# Side-chain preferences of a minibinder against a YdhG-like protein

The site on this YdhG-like domain-containing protein posed a mixed chemical problem. Its strands and loops presented aromatic rings alongside lysines, arginine and polar backbone groups, so a helical binder had to cover nonpolar surface while accommodating charges and hydrogen-bonding partners.

Target sequence: MAAPKTRPTNQDVTAFLDGVEPPRRRVEGHALRALMERVTQQPGVMWGPTMVGFGSTLYTNTLGTHTWFDVGFSPRKPAMTIYGVHNGYEPVNPLLTQLGPHTTGKSCLYVNRLEDIDLDVLERLISDAWKSVNG

Starting binder, 87 residues: SKEKEAAEAERSKLADEAKEIIKEAEDLVAKEIDRLGKIYGEDTKKRLQRIASREFQQLAAKIEDQIDNLVDKLYKNGFFSEENLSQ

Modelled complex:
């Protein structure tokens, strides 16, 4: 039984970020939104209840043609989850060694505190990922 | 408070366990994608890898949402109260 596909919504991103807990995550969410808007030149859009996504790419599987954002994030209490920047199916981007404290799955990058990482390195990681899809 | 700390510890533990389960599934899918790549070529492999990445991102986000909802409900219902935990 397949879960319903997550879709972009018209939910207000600013209102979502302003309601995020704890307060540190609100600051971090707004900082990531600004960083990703700068790199992608796209507005942030809510995808499902908790993700802010940038861009959109079509893909097709056996269930049909779907869309997914190209880069994005979700502020979570244990960590900031960052999407589309790390792809563990491909060789690791060497900039990750310069980022600072993080963990990864194959599809996600997790950062406990943005103040503990180099945001210029993160910006380059986002730019590399964005260009790989858009450019 | 101790109750809030217990709830946040459980949230982190469940999130970590979910990440490990998802990683196991991702590894199995990656192995199958590698096999299919040998049959159908590198362009197919890369396409399947991008699809898998997007599907797992969506799955992970849904699971994280459900963990958050569960922990929040348990917290509001007193599951992490000192009385309940001391039994």
């Amino acid at each position: 039984m397949a879960a319903p596909k997550t879709r972009p919504t018209n939910q207000d991103v600013t209102a979502f970020l302003d309601g995020v807990e704890p307060p540190r995550r609100r600051v971090e969410g707004h900082a990531l939104r600004a960083l990703m808007e700068r790199v992608t030149q796209q507005p942030g859009v809510m995808w499902g209840p908790t993700m802010v996504g940038f861009g959109s790419t079509l893909y097709t599987n056996t269930l049909g043609t779907h869309t997914w954002f190209d880069v994005g994030f979700s502020p979570r209490k244990p960590a900031m989850t960052i999407y589309g920047v790390h792809n563990g199916y491909e060789p690791v981007n060497p900039l990750l060694t310069q980022l600072g404290p993080h963990t990864t799955g194959k599809s996600c990058l997790y950062v406990n505190r943005l103040e503990d990482i180099d945001l210029d390195v993160l910006e380059r990681l986002i730019s590399d990922a964005w260009k790989s899809v858009n450019g | 408070s101790k109750e809030k700390e217990a709830a946040e510890a459980e949230r982190s533990k469940l999130a970590d366990e979910a990440k490990e389960i998802i990683k196991e599934a991702e590894d199995l899918v990656a192995k199958e994608i590698d096999r299919l790549g040998k049959i159908y070529g590198e362009d197919t492999k890369k396409r399947l890898q991008r699809i898998a990445s997007r599907e797992f991102q969506q799955l992970a986000a849904k699971i994280e949402d459900q963990i958050d909802n569960l922990v929040d409900k348990l917290y509001k219902n007193g599951f992490f109260s000192e009385e309940n935990l001391s039994q």

All structures and binding outcomes described here came from computational prediction, and none was measured. Each mutant was made from, and compared with, the best design so far, called the reference.

## 1. E64F

With E64F, predicted binding to the target improved. On binder helix 2, the glutamate had formed a salt bridge with target R76. Phenylalanine gave this up but still lay against R76 and also reached target Y110, while binder Q57 lost a hydrogen bond to the target S107 backbone. The aromatic packing plausibly outweighed these polar losses. E64F was carried forward.

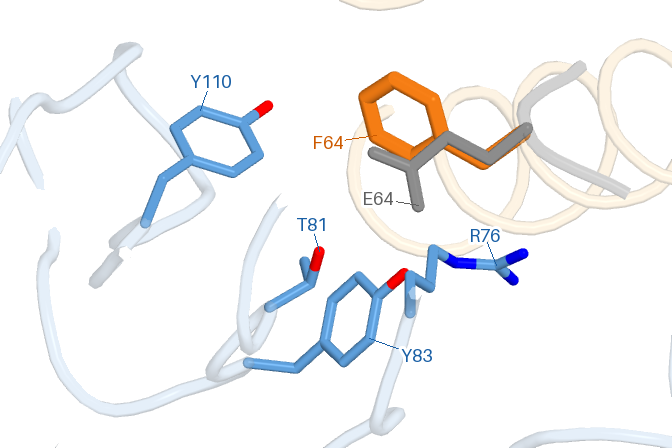
E64F with target R76, Y83 and Y110, showing the old side chain in gray, the new one in orange and target residues in blue. Each close-up shows one of several predicted models, with close polar atoms joined by dashes; only those that persist from model to model count as bonds in the text.

## 2. A61M

The A61M mutant was predicted to engage the target far less strongly than the reference. The helix 2 alanine had rested on target M51. Methionine kept that contact and added target T6, and binder R54 gained a salt bridge to target D70. These gains did not explain the decline, although the longer side chain may have crowded a close-fitting spot.

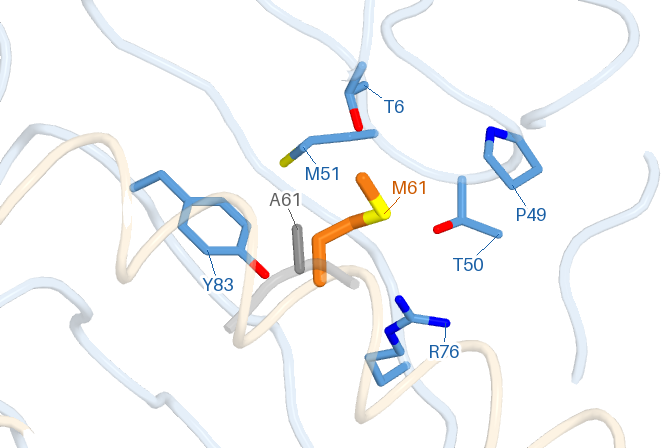
A61M with target T6, T50, M51 and R76.

## 3. K19R

The K19R mutant's modelled engagement remained about steady. From helix 1, lysine and arginine both leaned on target Y110. Binder Q57 and Q58 gained hydrogen bonds to the target backbone, and binder A30 lost touch with target K106, with little net effect. Lysine was retained.

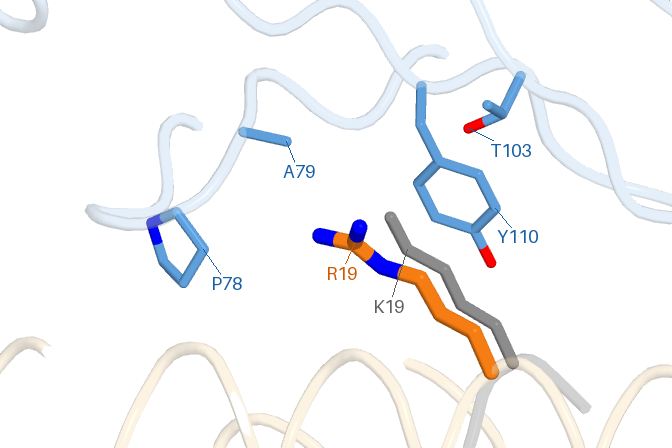
K19R with target P78, A79, T103 and Y110.

## 4. F56R

Prediction placed F56R far below the reference. The helix 2 phenylalanine had only grazed target Y89 and S107, and the mutant could not be positioned reliably on the target. With so little direct contact, the ring may have served mainly to support the binder's own fold, a role ill suited to a charged group.

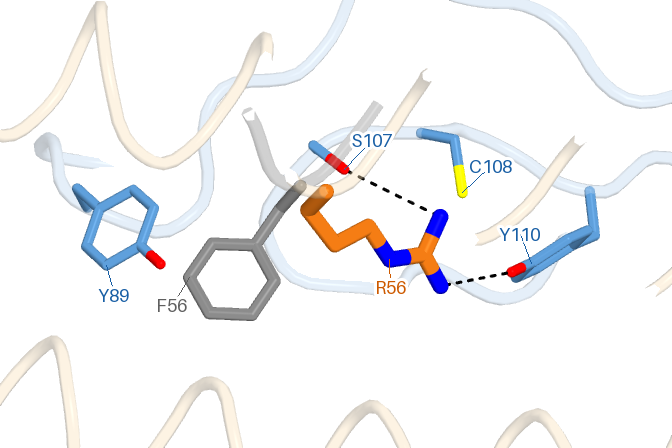
F56R with target Y89, S107, C108 and Y110.

## 5. R54I

Swapping in R54I gave a stronger predicted binder. The helix 2 arginine had lain across target T57, Y59 and W68, and isoleucine kept only the aromatic partners. Binder Q58 gained packing and a backbone hydrogen bond at target T6, while some contacts with target Y89 and K106 lapsed. An uncharged, hydrophobic side chain probably suited the aromatic patch better. R54I joined E64F in the reference.

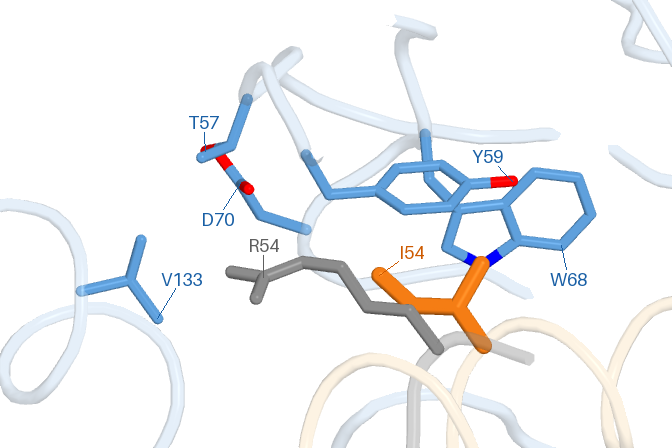
R54I with target T57, Y59 and W68.

## 6. Q57M

In the case of Q57M, computed binding worsened. Like the helix 2 glutamine, methionine fitted against target W68, Y83 and S107, but the hydrogen bond to W68 disappeared. Binder I51 gained contact with target N61, and binder D65 lost packing against target T50. The result suggested that position 57 needed its polar amide as well as its shape.

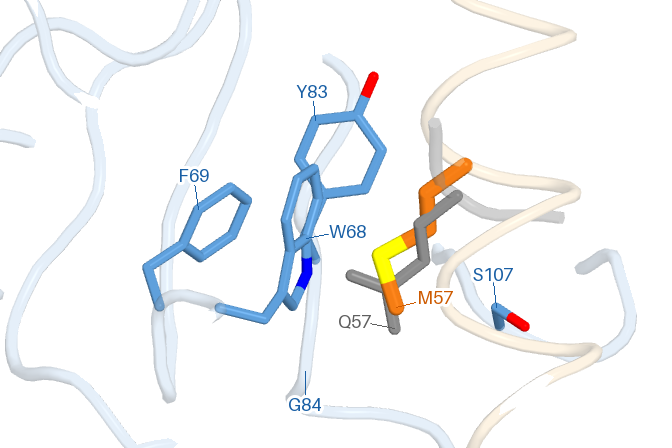
Q57M with target W68, Y83 and S107.

## 7. D65Q

The D65Q mutant was expected to engage the target less strongly than the reference. The helix 2 aspartate had hydrogen-bonded to target T50 and paired with the charge of target R76, whereas glutamine merely touched target P49. Binder Q58 and A61 also lost hydrogen bonds. A short, negatively charged side chain appeared to suit this spot.

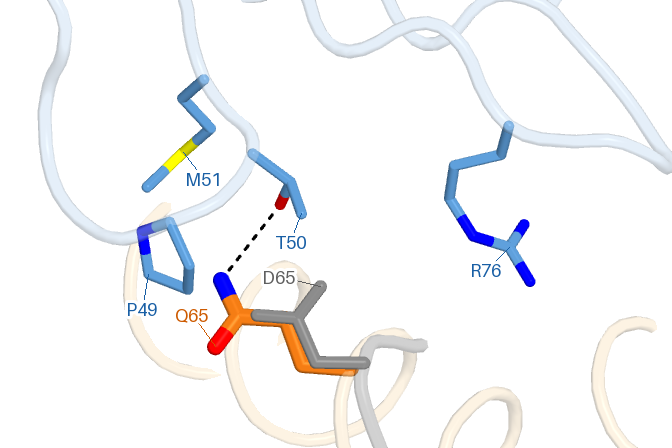
D65Q with target P49, T50 and R76.

## 8. K19R

On the reference carrying R54I, the K19R mutant's predicted engagement again held about steady. Either side chain sat against target Y110, and no other contact changed, suggesting that the form of the positive group mattered little. The mutation was not kept.

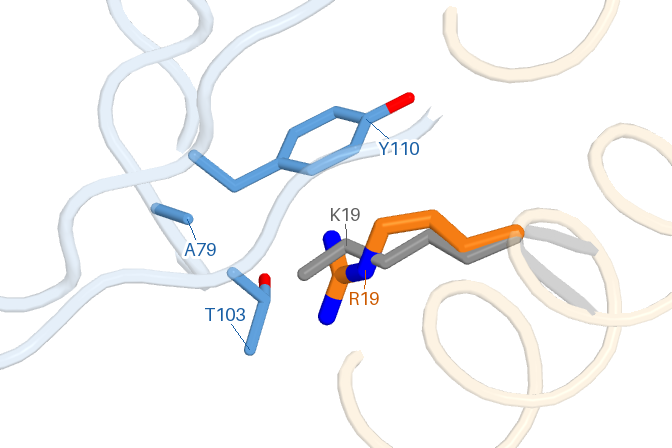
K19R with target A79, T103 and Y110.

## 9. F56N

Modelling ranked F56N below the reference. Both residues only brushed target S107. Binder A52 and S53 gained contact with target Y89, while binder Q58 lost its hydrogen bond to the target T6 backbone. Direct contacts explained little, and as with arginine, a polar replacement may have disturbed packing within the binder.

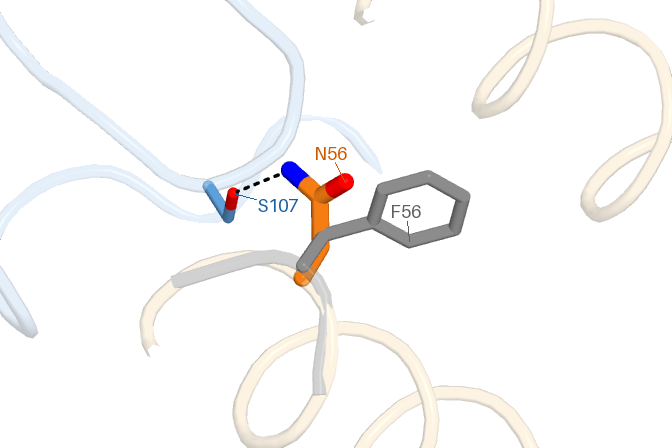
F56N with target S107.

## 10. K62L

With K62L swapped in, the binder was predicted to bind much like the reference. The helix 2 lysine had donated a hydrogen bond to the backbone of target P4, and leucine found no lasting partner. That bond, near the end of the target chain, seemed dispensable. The reference was unchanged.

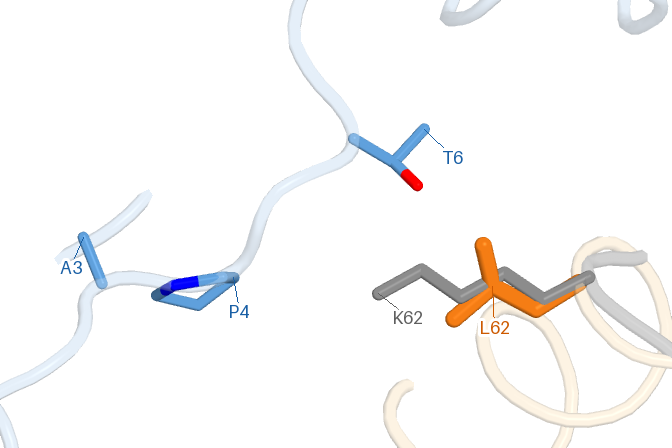
K62L with target A3, P4 and T6.

## 11. A30T

For A30T, predicted binding declined. The helix 1 alanine had touched target Y89, and threonine touched both Y89 and target K106. The added contact did not account for the outcome. Threonine's β-branched side chain is less favorable in a helix, which was one possible cause.

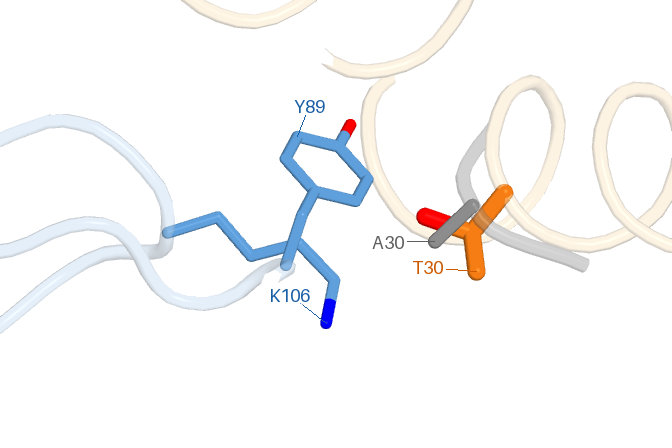
A30T with target Y89 and K106.

## 12. I54M

In the model, I54M engaged the target about as strongly as the reference. Methionine preserved isoleucine's contacts with target Y59 and W68 and extended to T57. Packing grew elsewhere, but binder Q58 parted from target T6. Either hydrophobic residue apparently served at this patch, and isoleucine stayed.

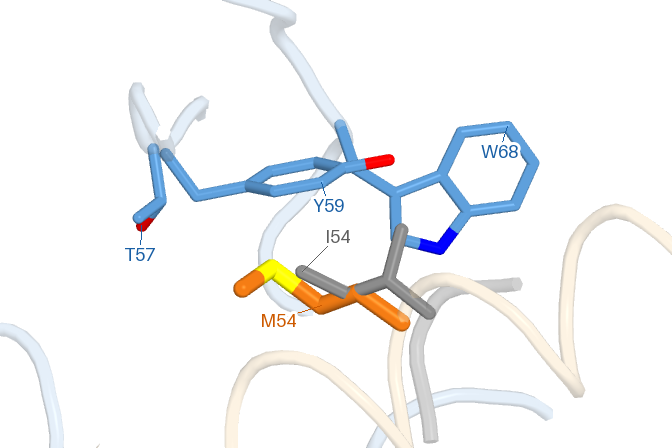
I54M with target T57, Y59 and W68.

## 13. S53H

The S53H mutant's predicted engagement intensified. In the reference, the helix 2 serine had made side-chain and backbone hydrogen bonds with target S107. Histidine kept the backbone bond, formed another to the target H86 backbone, and nestled against target N87, Y89 and S107. Binder R50 also gained a hydrogen bond to the target L58 backbone, and binder A30 and A52 added packing. The imidazole ring probably helped by filling space beside this loop while remaining able to hydrogen-bond. S53H was carried forward with E64F+R54I.

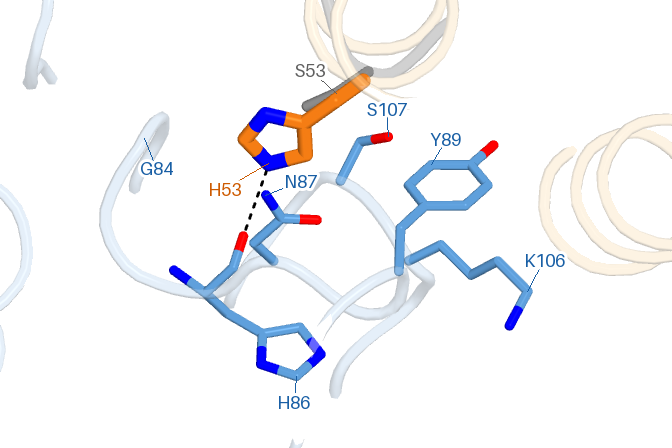
S53H with target H86, N87, Y89 and S107.

## 14. F56P

Computation put F56P far below the reference. Proline, like phenylalanine, scarcely met target Y89 and S107. However, binder H53 lost its bond to the target H86 backbone, and binder E55 lost its salt bridge to target K5. Lacking a backbone amide hydrogen, proline probably distorted helix 2, besides removing any support from the aromatic ring.

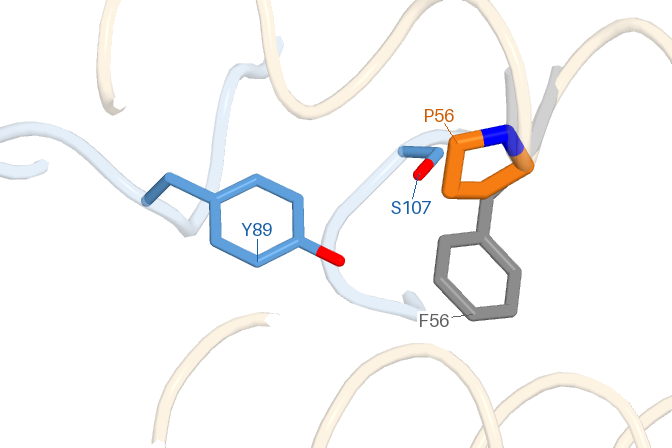
F56P with target Y89 and S107.

## 15. A52Y

Introducing A52Y left predicted binding close to that of the reference. The helix 2 alanine had packed against target Y89, whereas tyrosine only skimmed Y89 and target S107, and binder A15 lost contact with target P78. The larger ring seemed to be tolerated without adding useful surface, and it was not adopted.

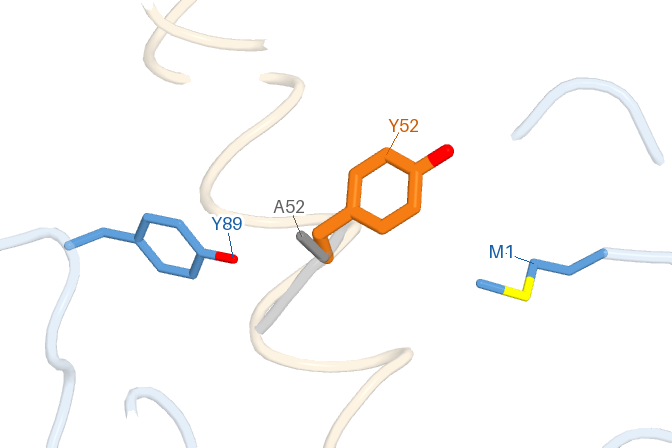
A52Y with target M1 and Y89.

## 16. E26T

When it came to E26T, modelled binding became much worse. The helix 1 glutamate had hydrogen-bonded to the backbone of target K106 and S107 and to the S107 side chain. Threonine kept only the packing against K106. Binder H53 gained a bond to target S107 but lost its bond to target H86. Threonine was probably too short to replace the carboxylate's hold on this loop.

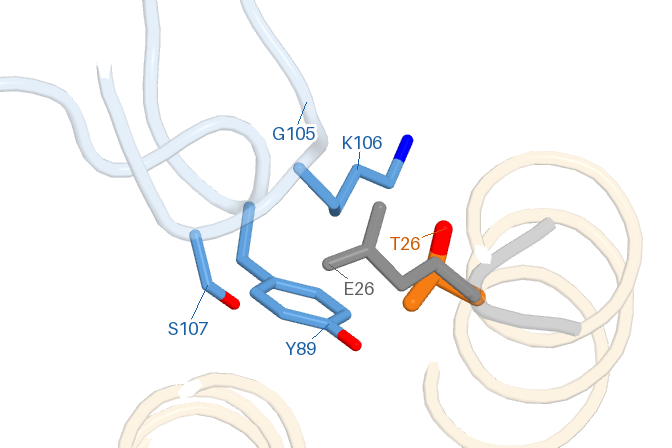
E26T with target G105, K106 and S107.

## 17. Q57L

The Q57L mutant was computed to engage the target far more weakly than the reference. Leucine still met target W68 and Y83 but lost glutamine's hydrogen bond to W68 and its contact with target S107. Binder E26 and R50 also lost bonds to the target backbone. As with methionine, the missing amide was a likely cause, perhaps compounded by leucine's branched shape.

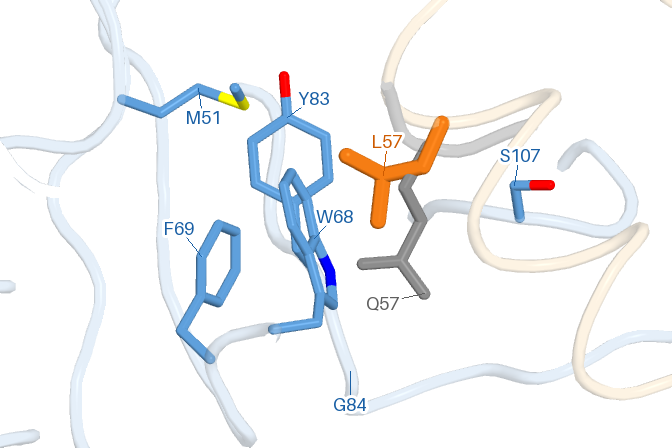
Q57L with target W68, Y83 and S107.

## 18. K19I

The K19I mutant's expected engagement stayed roughly level. Isoleucine took over lysine's contact with target Y110, and binder K23 gained one with target G105. Together with K19R, this suggested that the position did not require a charge. Lysine was retained.

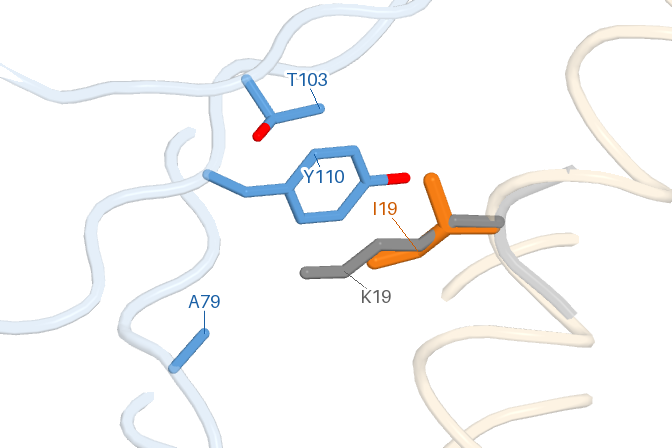
K19I with target A79, T103 and Y110.

## Final design and target preferences

The best design overall was S53H+R54I+E64F. Its predicted binding ranked far above that of the start, and its interface was modelled with confidence.

Final sequence: SKEKEAAEAERSKLADEAKEIIKEAEDLVAKEIDRLGKIYGEDTKKRLQRIAHIEFQQLAAKIFDQIDNLVDKLYKNGFFSEENLSQ

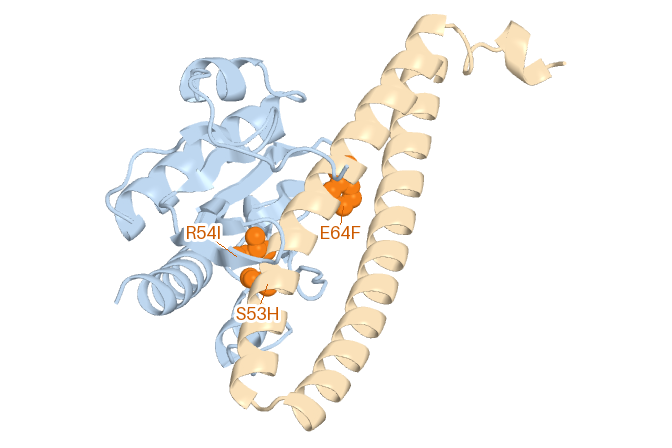
The final complex, with the target in pale blue, the binder in pale orange and the side chains of S53H+R54I+E64F as orange spheres.

The predictions favored an interface carried mainly by helix 2, with nonpolar side chains facing the target's rings: isoleucine or methionine at binder position 54 against target Y59 and W68, and phenylalanine at 64 against target R76 and Y110. Histidine at 53 combined packing with hydrogen bonding at the target loop around H86. They also favored specific polar pairings, namely binder E26 with target K106 and S107, binder Q57 with target W68, and binder D65 with target T50 and R76.

Binder positions 19, 52 and 62 tolerated the replacements tried. The predictions disfavored removing the polar groups at 26, 57 and 65, enlarging binder A30 to threonine or A61 to methionine, and replacing binder F56 with a polar residue or proline, even though its ring made little direct contact with the target.